# Side-chain changes in a minibinder against very short patch repair endonuclease

A leucine near the end of a helix forms the hub of this site on the target, bacterial very short patch repair endonuclease. A 63-residue minibinder surrounds it with its first and third helices.

Target sequence: MADCVSSDLRRRIMASIKAKDTRAELLVRRYLHRQGFRYRTNDRRLPGTPDIVLPKYRTVIFINGCFWHAHHGCSRYTLPTSNQEFWREKLAKNRERDQRTTALLLSQGWRVLVVWECELATRRLREETLSGLVNEIYNN

Starting binder: MSIIRYQIEVFSGMDYEIDEKDFQEWLKERGKGHVTEPTELYKLFGQFVVELIDNGELKKKPQ

Modelled complex:
């Protein structure tokens, strides 16, 4: 009984996080498409399977959920009140993987850009973030 | 503005602190202090960070 409830709650939390990440990915991809960019998505041949790959600009873009990727200083990065040791360890491992992934991509000649979900939270922030992203893509 | 400044900010967003002066010293030690081509600098910066990770020298920001 308690095991089933705890496991089910954990599953629901994970599903909610993944659904938000998918929405953020679509927002960014649609914006870049409207700006005329050609890109690949979820390229498994590159470290970390970047969400967006722009070969013309030697650039990859990660669209990070703030909780899952442990965004430093972000209000959305708040550990659940239960199972804190589990989450602390899991998120630390995610952070370690993200740093190594970024370093590997750089060493292979890819510029790495990151968009955090909190930077897309409001219409105003979304416009600032996405226009800035486009500027960074061109500012090579 | 430094070519690698954004990349340092990417690591800062992940709670890791990288000092550009340390990278410049690392470049000098390898005879690469004069490299200016952006793609090559990104490669060298990535190699530098991999070394920091492998040596346990990549520092987290103070809590």
């Amino acid at each position: 009984m308690a095991d089933c409830v705890s496991s089910d709650l954990r599953r629901r939390i994970m599903a909610s996080i993944k659904a938000k990440d998918t929405r953020a990915e679509l927002l960014v991809r649609r914006y870049l498409h409207r700006q005329g960019f050609r890109y690949r998505t979820n390229d498994r041949r590159l470290p970390g399977t970047p969400d967006i790959v722009l070969p013309k600009y030697r650039t990859v873009i990660f669209i990070n959920g703030c909780f899952w990727h442990a965004h430093h200083g972000c209000s959305r990065y708040t550990l659940p009140t239960s199972n804190q040791e589990f989450w602390r360890e899991k998120l630390a491992k995610n952070r370690e993987r993200d740093q190594r992934t970024t370093a590997l991509l750089l060493s292979q000649g890819w510029r790495v850009l990151v968009v955090w979900e909190c930077e897309l939270a409001t219409r105003r922030l979304r416009e600032e973030t996405l226009s800035g992203l486009v500027n960074e893509i061109y500012n090579n | 503005m430094s070519i690698i400044r954004y990349q340092i900010e990417v690591f800062s967003g992940m709670d890791y602190e990288i000092d550009e002066k340390d990278f410049q010293e690392w470049l000098k030690e390898r005879g690469k202090g004069h490299v200016t081509e952006p793609t090559e600098l990104y490669k060298l910066f990535g190699q530098f960070v991999v070394e920091l990770i492998d040596n346990g020298e990549l520092k987290k920001k103070p809590q």

All structures and binding outcomes here are computed, not measured. Each round alters the template, meaning the best design so far, and every change is in the binder.

## 1. I53R

Which word fits the I53R variant's predicted binding: stronger or weaker?

Result: Weaker, by far. In helix 3, I53 rests against target Q99 and R100. The variant cannot be placed reliably, so repulsion between the new arginine and R100 is only an inference. The template stands.

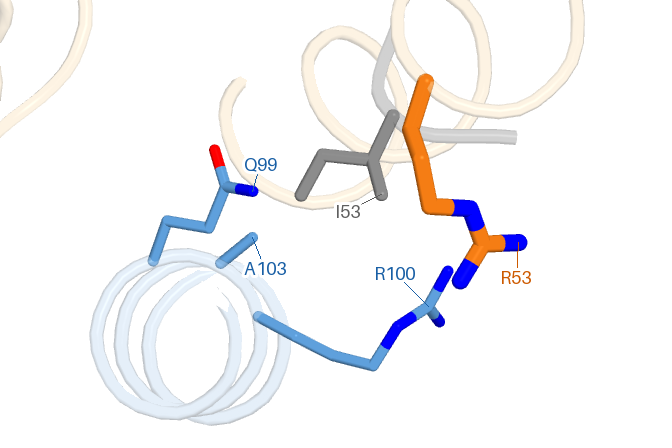
I53R laid onto the earlier pose near target Q99, R100 and A103, with the old side chain gray, the new one orange and target residues blue. Here and below, any dashes link polar atoms that lie close in one sampled model; the text counts only contacts that most of the models share.

## 2. S12N

Might the S12N variant be expected to bind more poorly?

Result: Yes, poorer binding is expected. S12, in helix 1, only grazes target H72, and the variant has no dependable pose, so the contacts leave the loss unexplained. Serine stays.

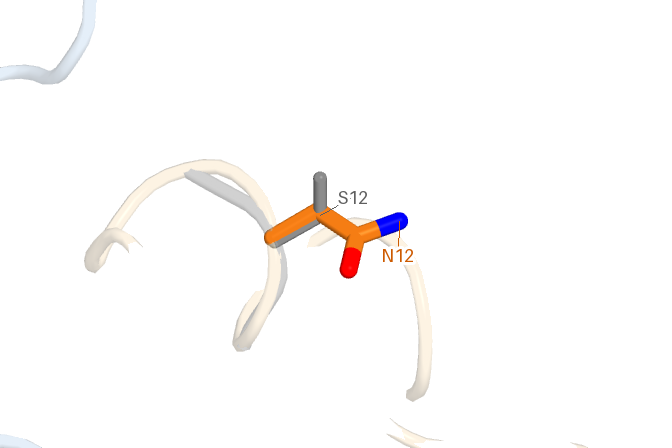
S12N, with no target residue close enough to draw.

## 3. D15S and Y42W

At a best estimate, do D15S and Y42W together strengthen, weaken or preserve binding?

Result: They weaken it greatly, by this prediction. Loop residue D15 hydrogen-bonds to target H72 and touches R95, while Y42 in helix 3 lies against target L106 and R111. No trustworthy complex emerges, and neither change can be blamed alone. Both are dropped.

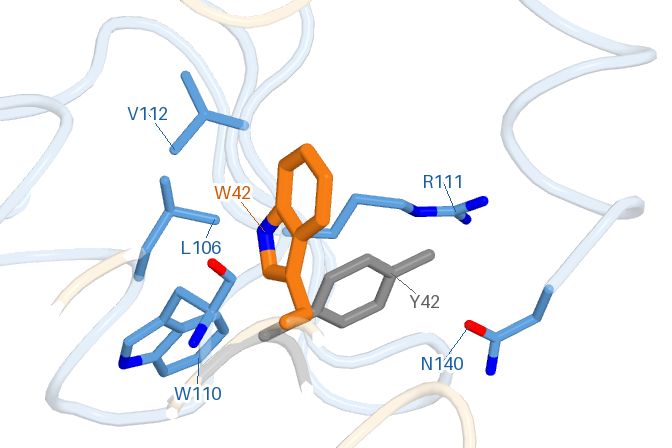
Y42W laid onto the earlier pose near target L106, W110, R111, V112 and N140.

## 4. Q7W

What is the expected affinity change for Q7W?

Result: A large decrease. From helix 1, Q7 touches target L106 and V112 and hydrogen-bonds to the V112 backbone. The variant's placement is uncertain, but a bulky indole probably cannot reproduce the slender amide's bond. Glutamine stays.

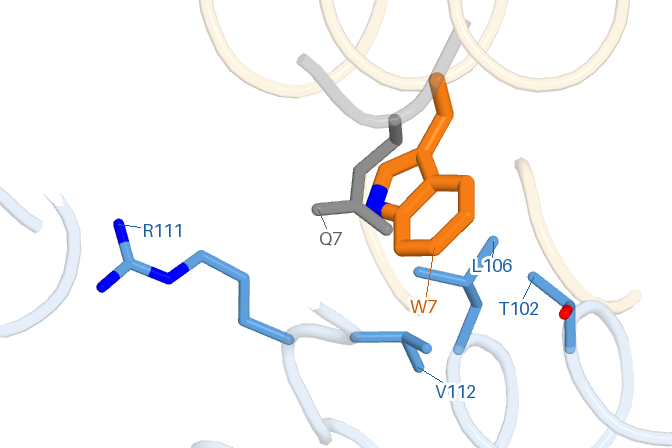
Q7W with target T102, L106, R111 and V112.

## 5. Q47L

Is Q47L expected to increase affinity for the target?

Result: No; little change is expected. Q47, in helix 3, just brushes target S107. Leucine sits more snugly against it, but apparently gains little from covering a small polar residue. The template is unchanged.

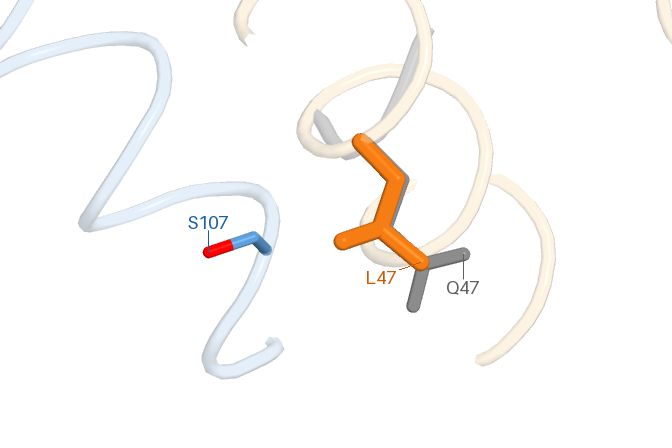
Q47L beside target S107.

## 6. G13Q

How does G13Q stack up against the template on predicted binding?

Result: Far ahead of it. G13, late in helix 1, makes a backbone-to-backbone hydrogen bond with target H72. Glutamine keeps this and also reaches target W116, lying against it and forming a hydrogen bond. That gain seems to outweigh a lost hydrogen bond between binder Y16 and target Q99. G13Q enters the template.

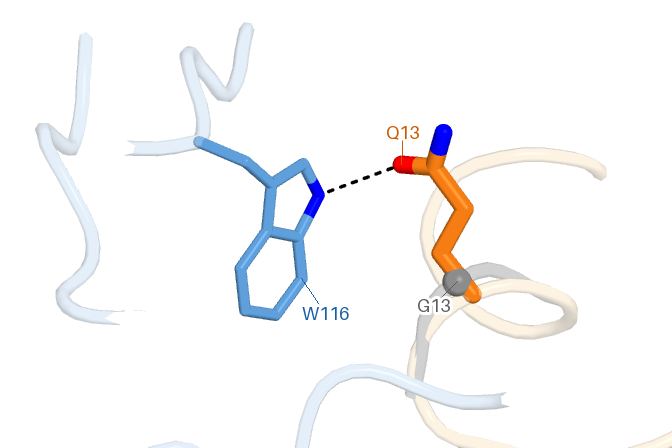
G13Q beside target W116.

## 7. D15G

Stronger or weaker: which describes the D15G variant's modelled binding?

Result: Much stronger. Aspartate leans on target H72 and hydrogen-bonds to it, whereas glycine hardly reaches it, so the contacts do not explain the gain. Perhaps glycine eases the turn out of helix 1. D15G is carried forward.

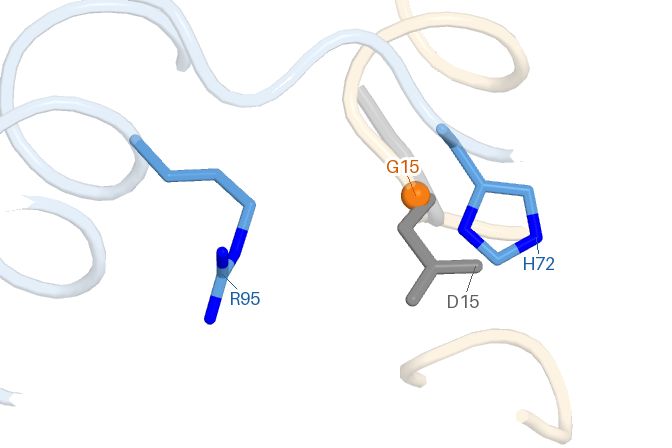
D15G with target H72 and R95.

## 8. M14E

Might M14E be expected to make binding poorer?

Result: Yes, poorer binding is expected. M14, in helix 1, lies along target D98 and Q99. Glutamate touches target W116 instead, but puts a negative charge near D98, which probably repels it. Methionine stays.

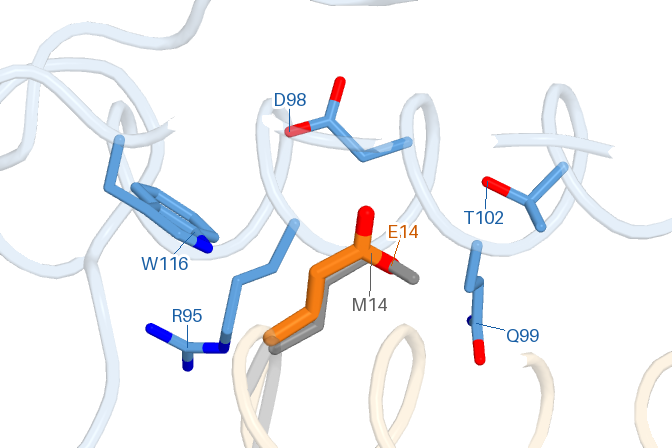
M14E among target R95, D98, Q99, T102 and W116.

## 9. V10S

Would you estimate that V10S strengthens, weakens or preserves binding?

Result: Weakens, by the computed estimate. V10, in helix 1, meets target V114, which serine scarcely reaches. Elsewhere, binder F11 loses contact with target L106, while binder M14 gains target T102. Poorer nonpolar packing is the likely cost, and valine stays.

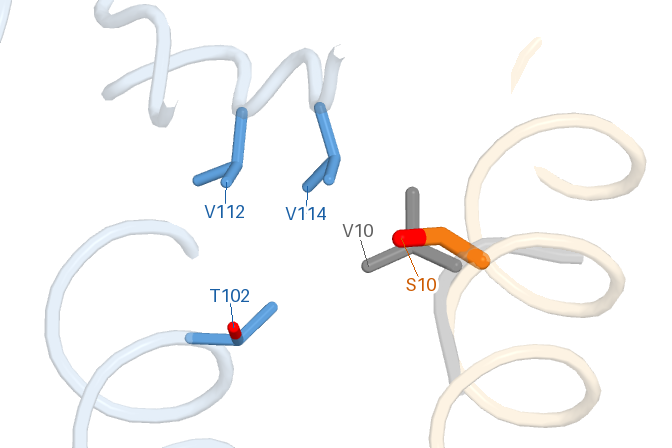
V10S with target T102, V112 and V114.

## 10. F11V and K43R

What affinity change is expected from F11V with K43R?

Result: A large decrease. F11, in helix 1, spans target Q99, T102, A103 and L106. K43, in helix 3, shares a backbone hydrogen bond with target L106 and lies along S107, Q108 and G109. Losing the broad aromatic ring is a plausible cause, but the variant has no reliable pose and neither change is tested alone. Both are discarded.

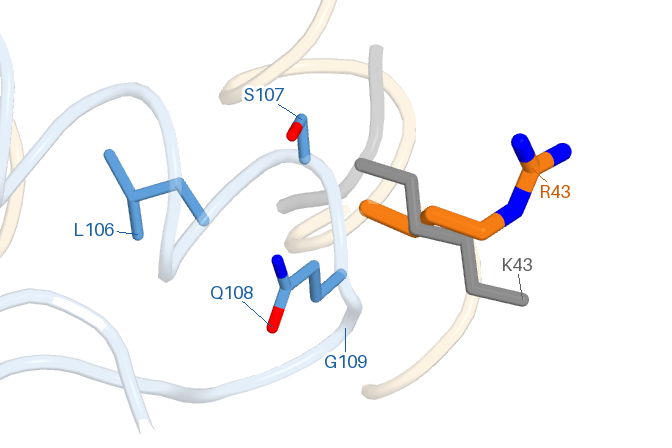
K43R with target L106, S107, Q108 and G109.

## 11. Q47K

Is Q47K expected to raise the binder's affinity?

Result: No; it should stay about the same. Like glutamine, lysine only skims target S107. Together with round 5, this suggests that position 47 contributes little. The template keeps glutamine.

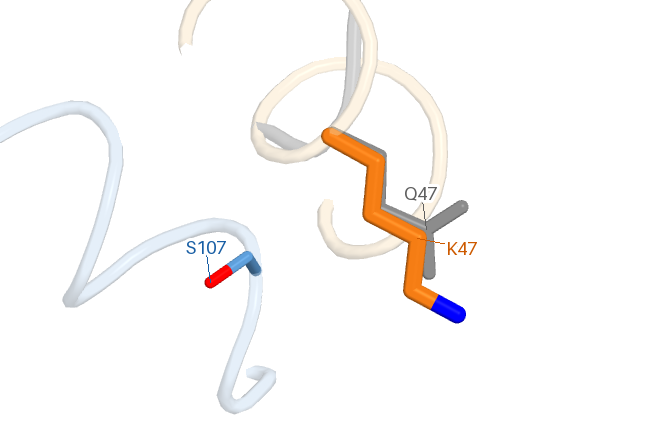
Q47K beside target S107.

## 12. Y6R and V50L

How does a variant with Y6R and V50L compare with the template on predicted binding?

Result: Ahead of it. In helix 1, R6 retains tyrosine's contacts with target L113 and E136, trading a hydrogen bond to the V114 backbone for a salt bridge with E136. In helix 3, the longer L50 extends valine's contact with target A103 to R100 and L104. Binder T39 also meets target G109, and binder Y42 hydrogen-bonds to target N140. Charge pairing, wider packing or both could be responsible, and both changes enter the template.

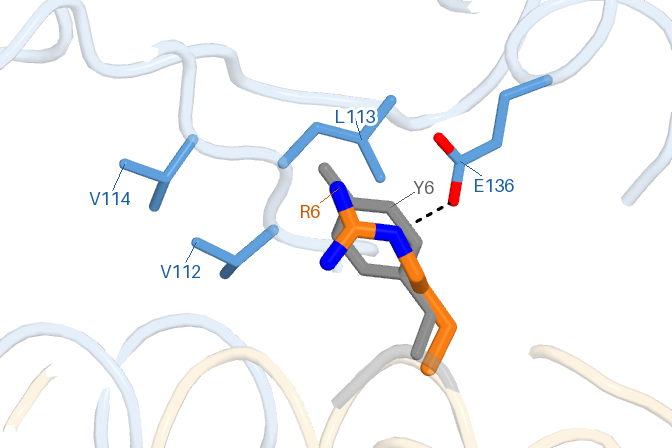
Y6R with target V112, L113, V114 and E136.

## 13. I53M

Which word suits the I53M variant's predicted binding: stronger or weaker?

Result: Neither; about equal. I53 now touches only target Q99. Methionine adds target R100, but binder L50 loses that contact, which may offset the gain. A new hydrogen bond from the binder's P62 backbone to target H72 brings no evident advantage. Isoleucine stays.

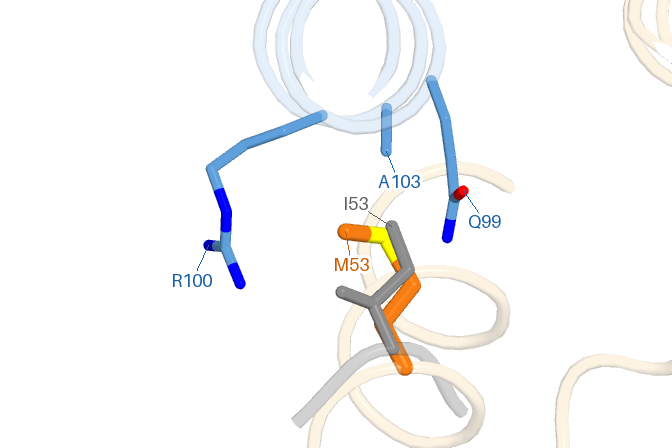
I53M with target Q99, R100 and A103.

## 14. I53L

Might the I53L variant be expected to bind less well?

Result: No; binding should be similar. Leucine likewise keeps target Q99 and picks up R100 as binder L50 lets it go. Nonpolar side chains of roughly this size appear interchangeable here. The template stands.

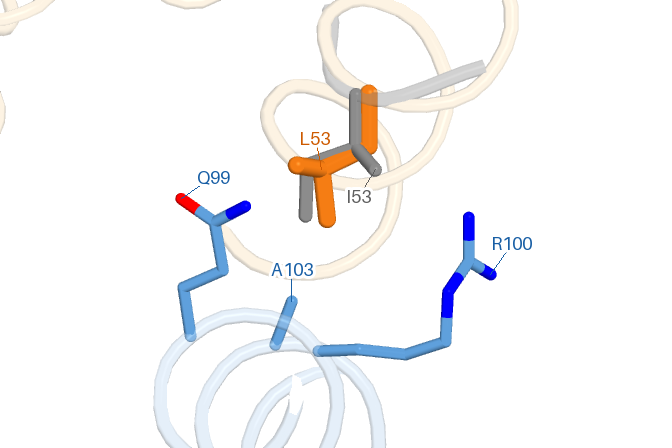
I53L with target Q99, R100 and A103.

## 15. K61S

What is your best estimate: does K61S strengthen, weaken or preserve binding?

Result: Preserves it, by this prediction. In the binder's tail, lysine and serine both touch target H72, so length and charge seem dispensable. The template keeps lysine.

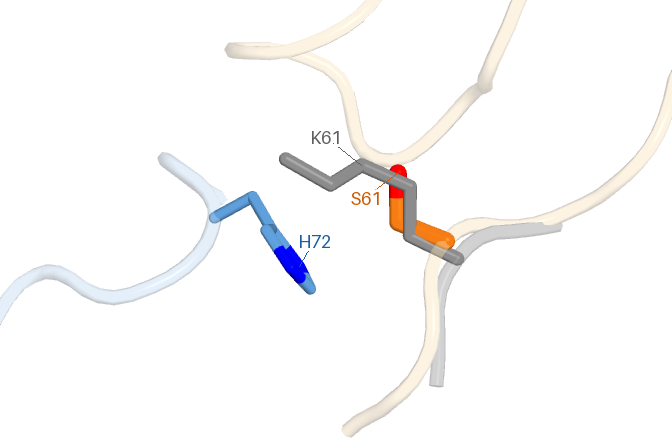
K61S beside target H72.

## 16. G46Y and I53Q

What is the expected affinity change for G46Y with I53Q?

Result: A large decrease. In the template, G46 of helix 3 lightly touches target A103, L106 and S107, and I53 meets target Q99. The variant docks differently: Y46 lies against target I13, S16 and I17, while Q53 hydrogen-bonds to target S6. Tyrosine may be too large for the original fit, though its effect cannot be separated from that of I53Q. Neither is kept.

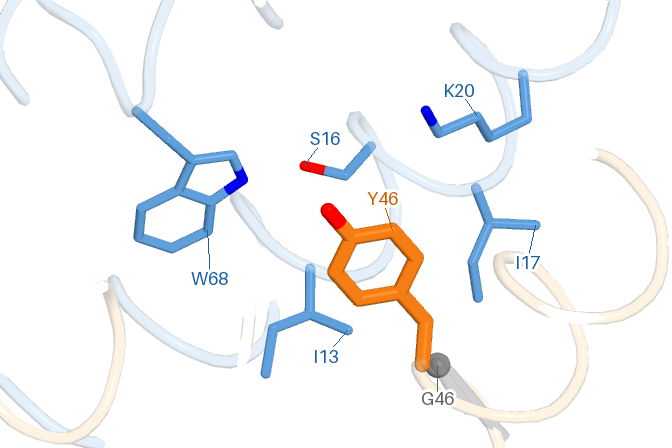
G46Y, with the old binder laid onto the new pose, near target I13, S16, I17, K20 and W68.

## The best design

The template from round 12 finishes first. It carries Y6R, G13Q, D15G and V50L, has a confidently modelled interface, and is predicted to bind far better than the start.

Final binder: MSIIRRQIEVFSQMGYEIDEKDFQEWLKERGKGHVTEPTELYKLFGQFVLELIDNGELKKKPQ

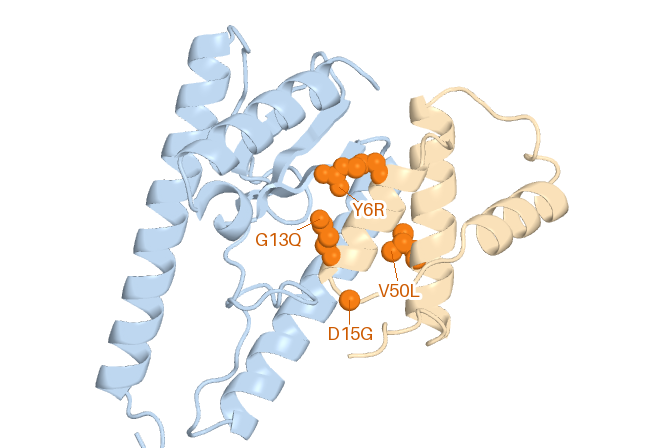
The whole final complex, with the target pale blue, the binder pale orange and side chains that differ from the start as orange spheres.

## What this target wants

The predictions favor nonpolar cover over the target helix bearing A103 and L106, supplied by binder F11, Y42, F45, V49 and L50, with a medium-sized nonpolar residue at 53. Polar contacts frame this patch: binder Q7 and K43 bond to the target backbone, and binder D54 pairs with target R100.

Around helix 1, they favor glutamine at 13 to reach target W116, glycine at 15, valine over serine at 10, and serine over asparagine at 12. Arginine at 6, facing target E136, is favored in combination with leucine at 50. Binder positions 47 and 61 tolerate the changes tried.

They argue against like charges at the interface, whether glutamate at 14 near target D98 or arginine at 53 near target R100, and against tryptophan at 7. Shrinking binder F11 or enlarging Y42 or G46 also looks risky, although that evidence comes only from paired changes.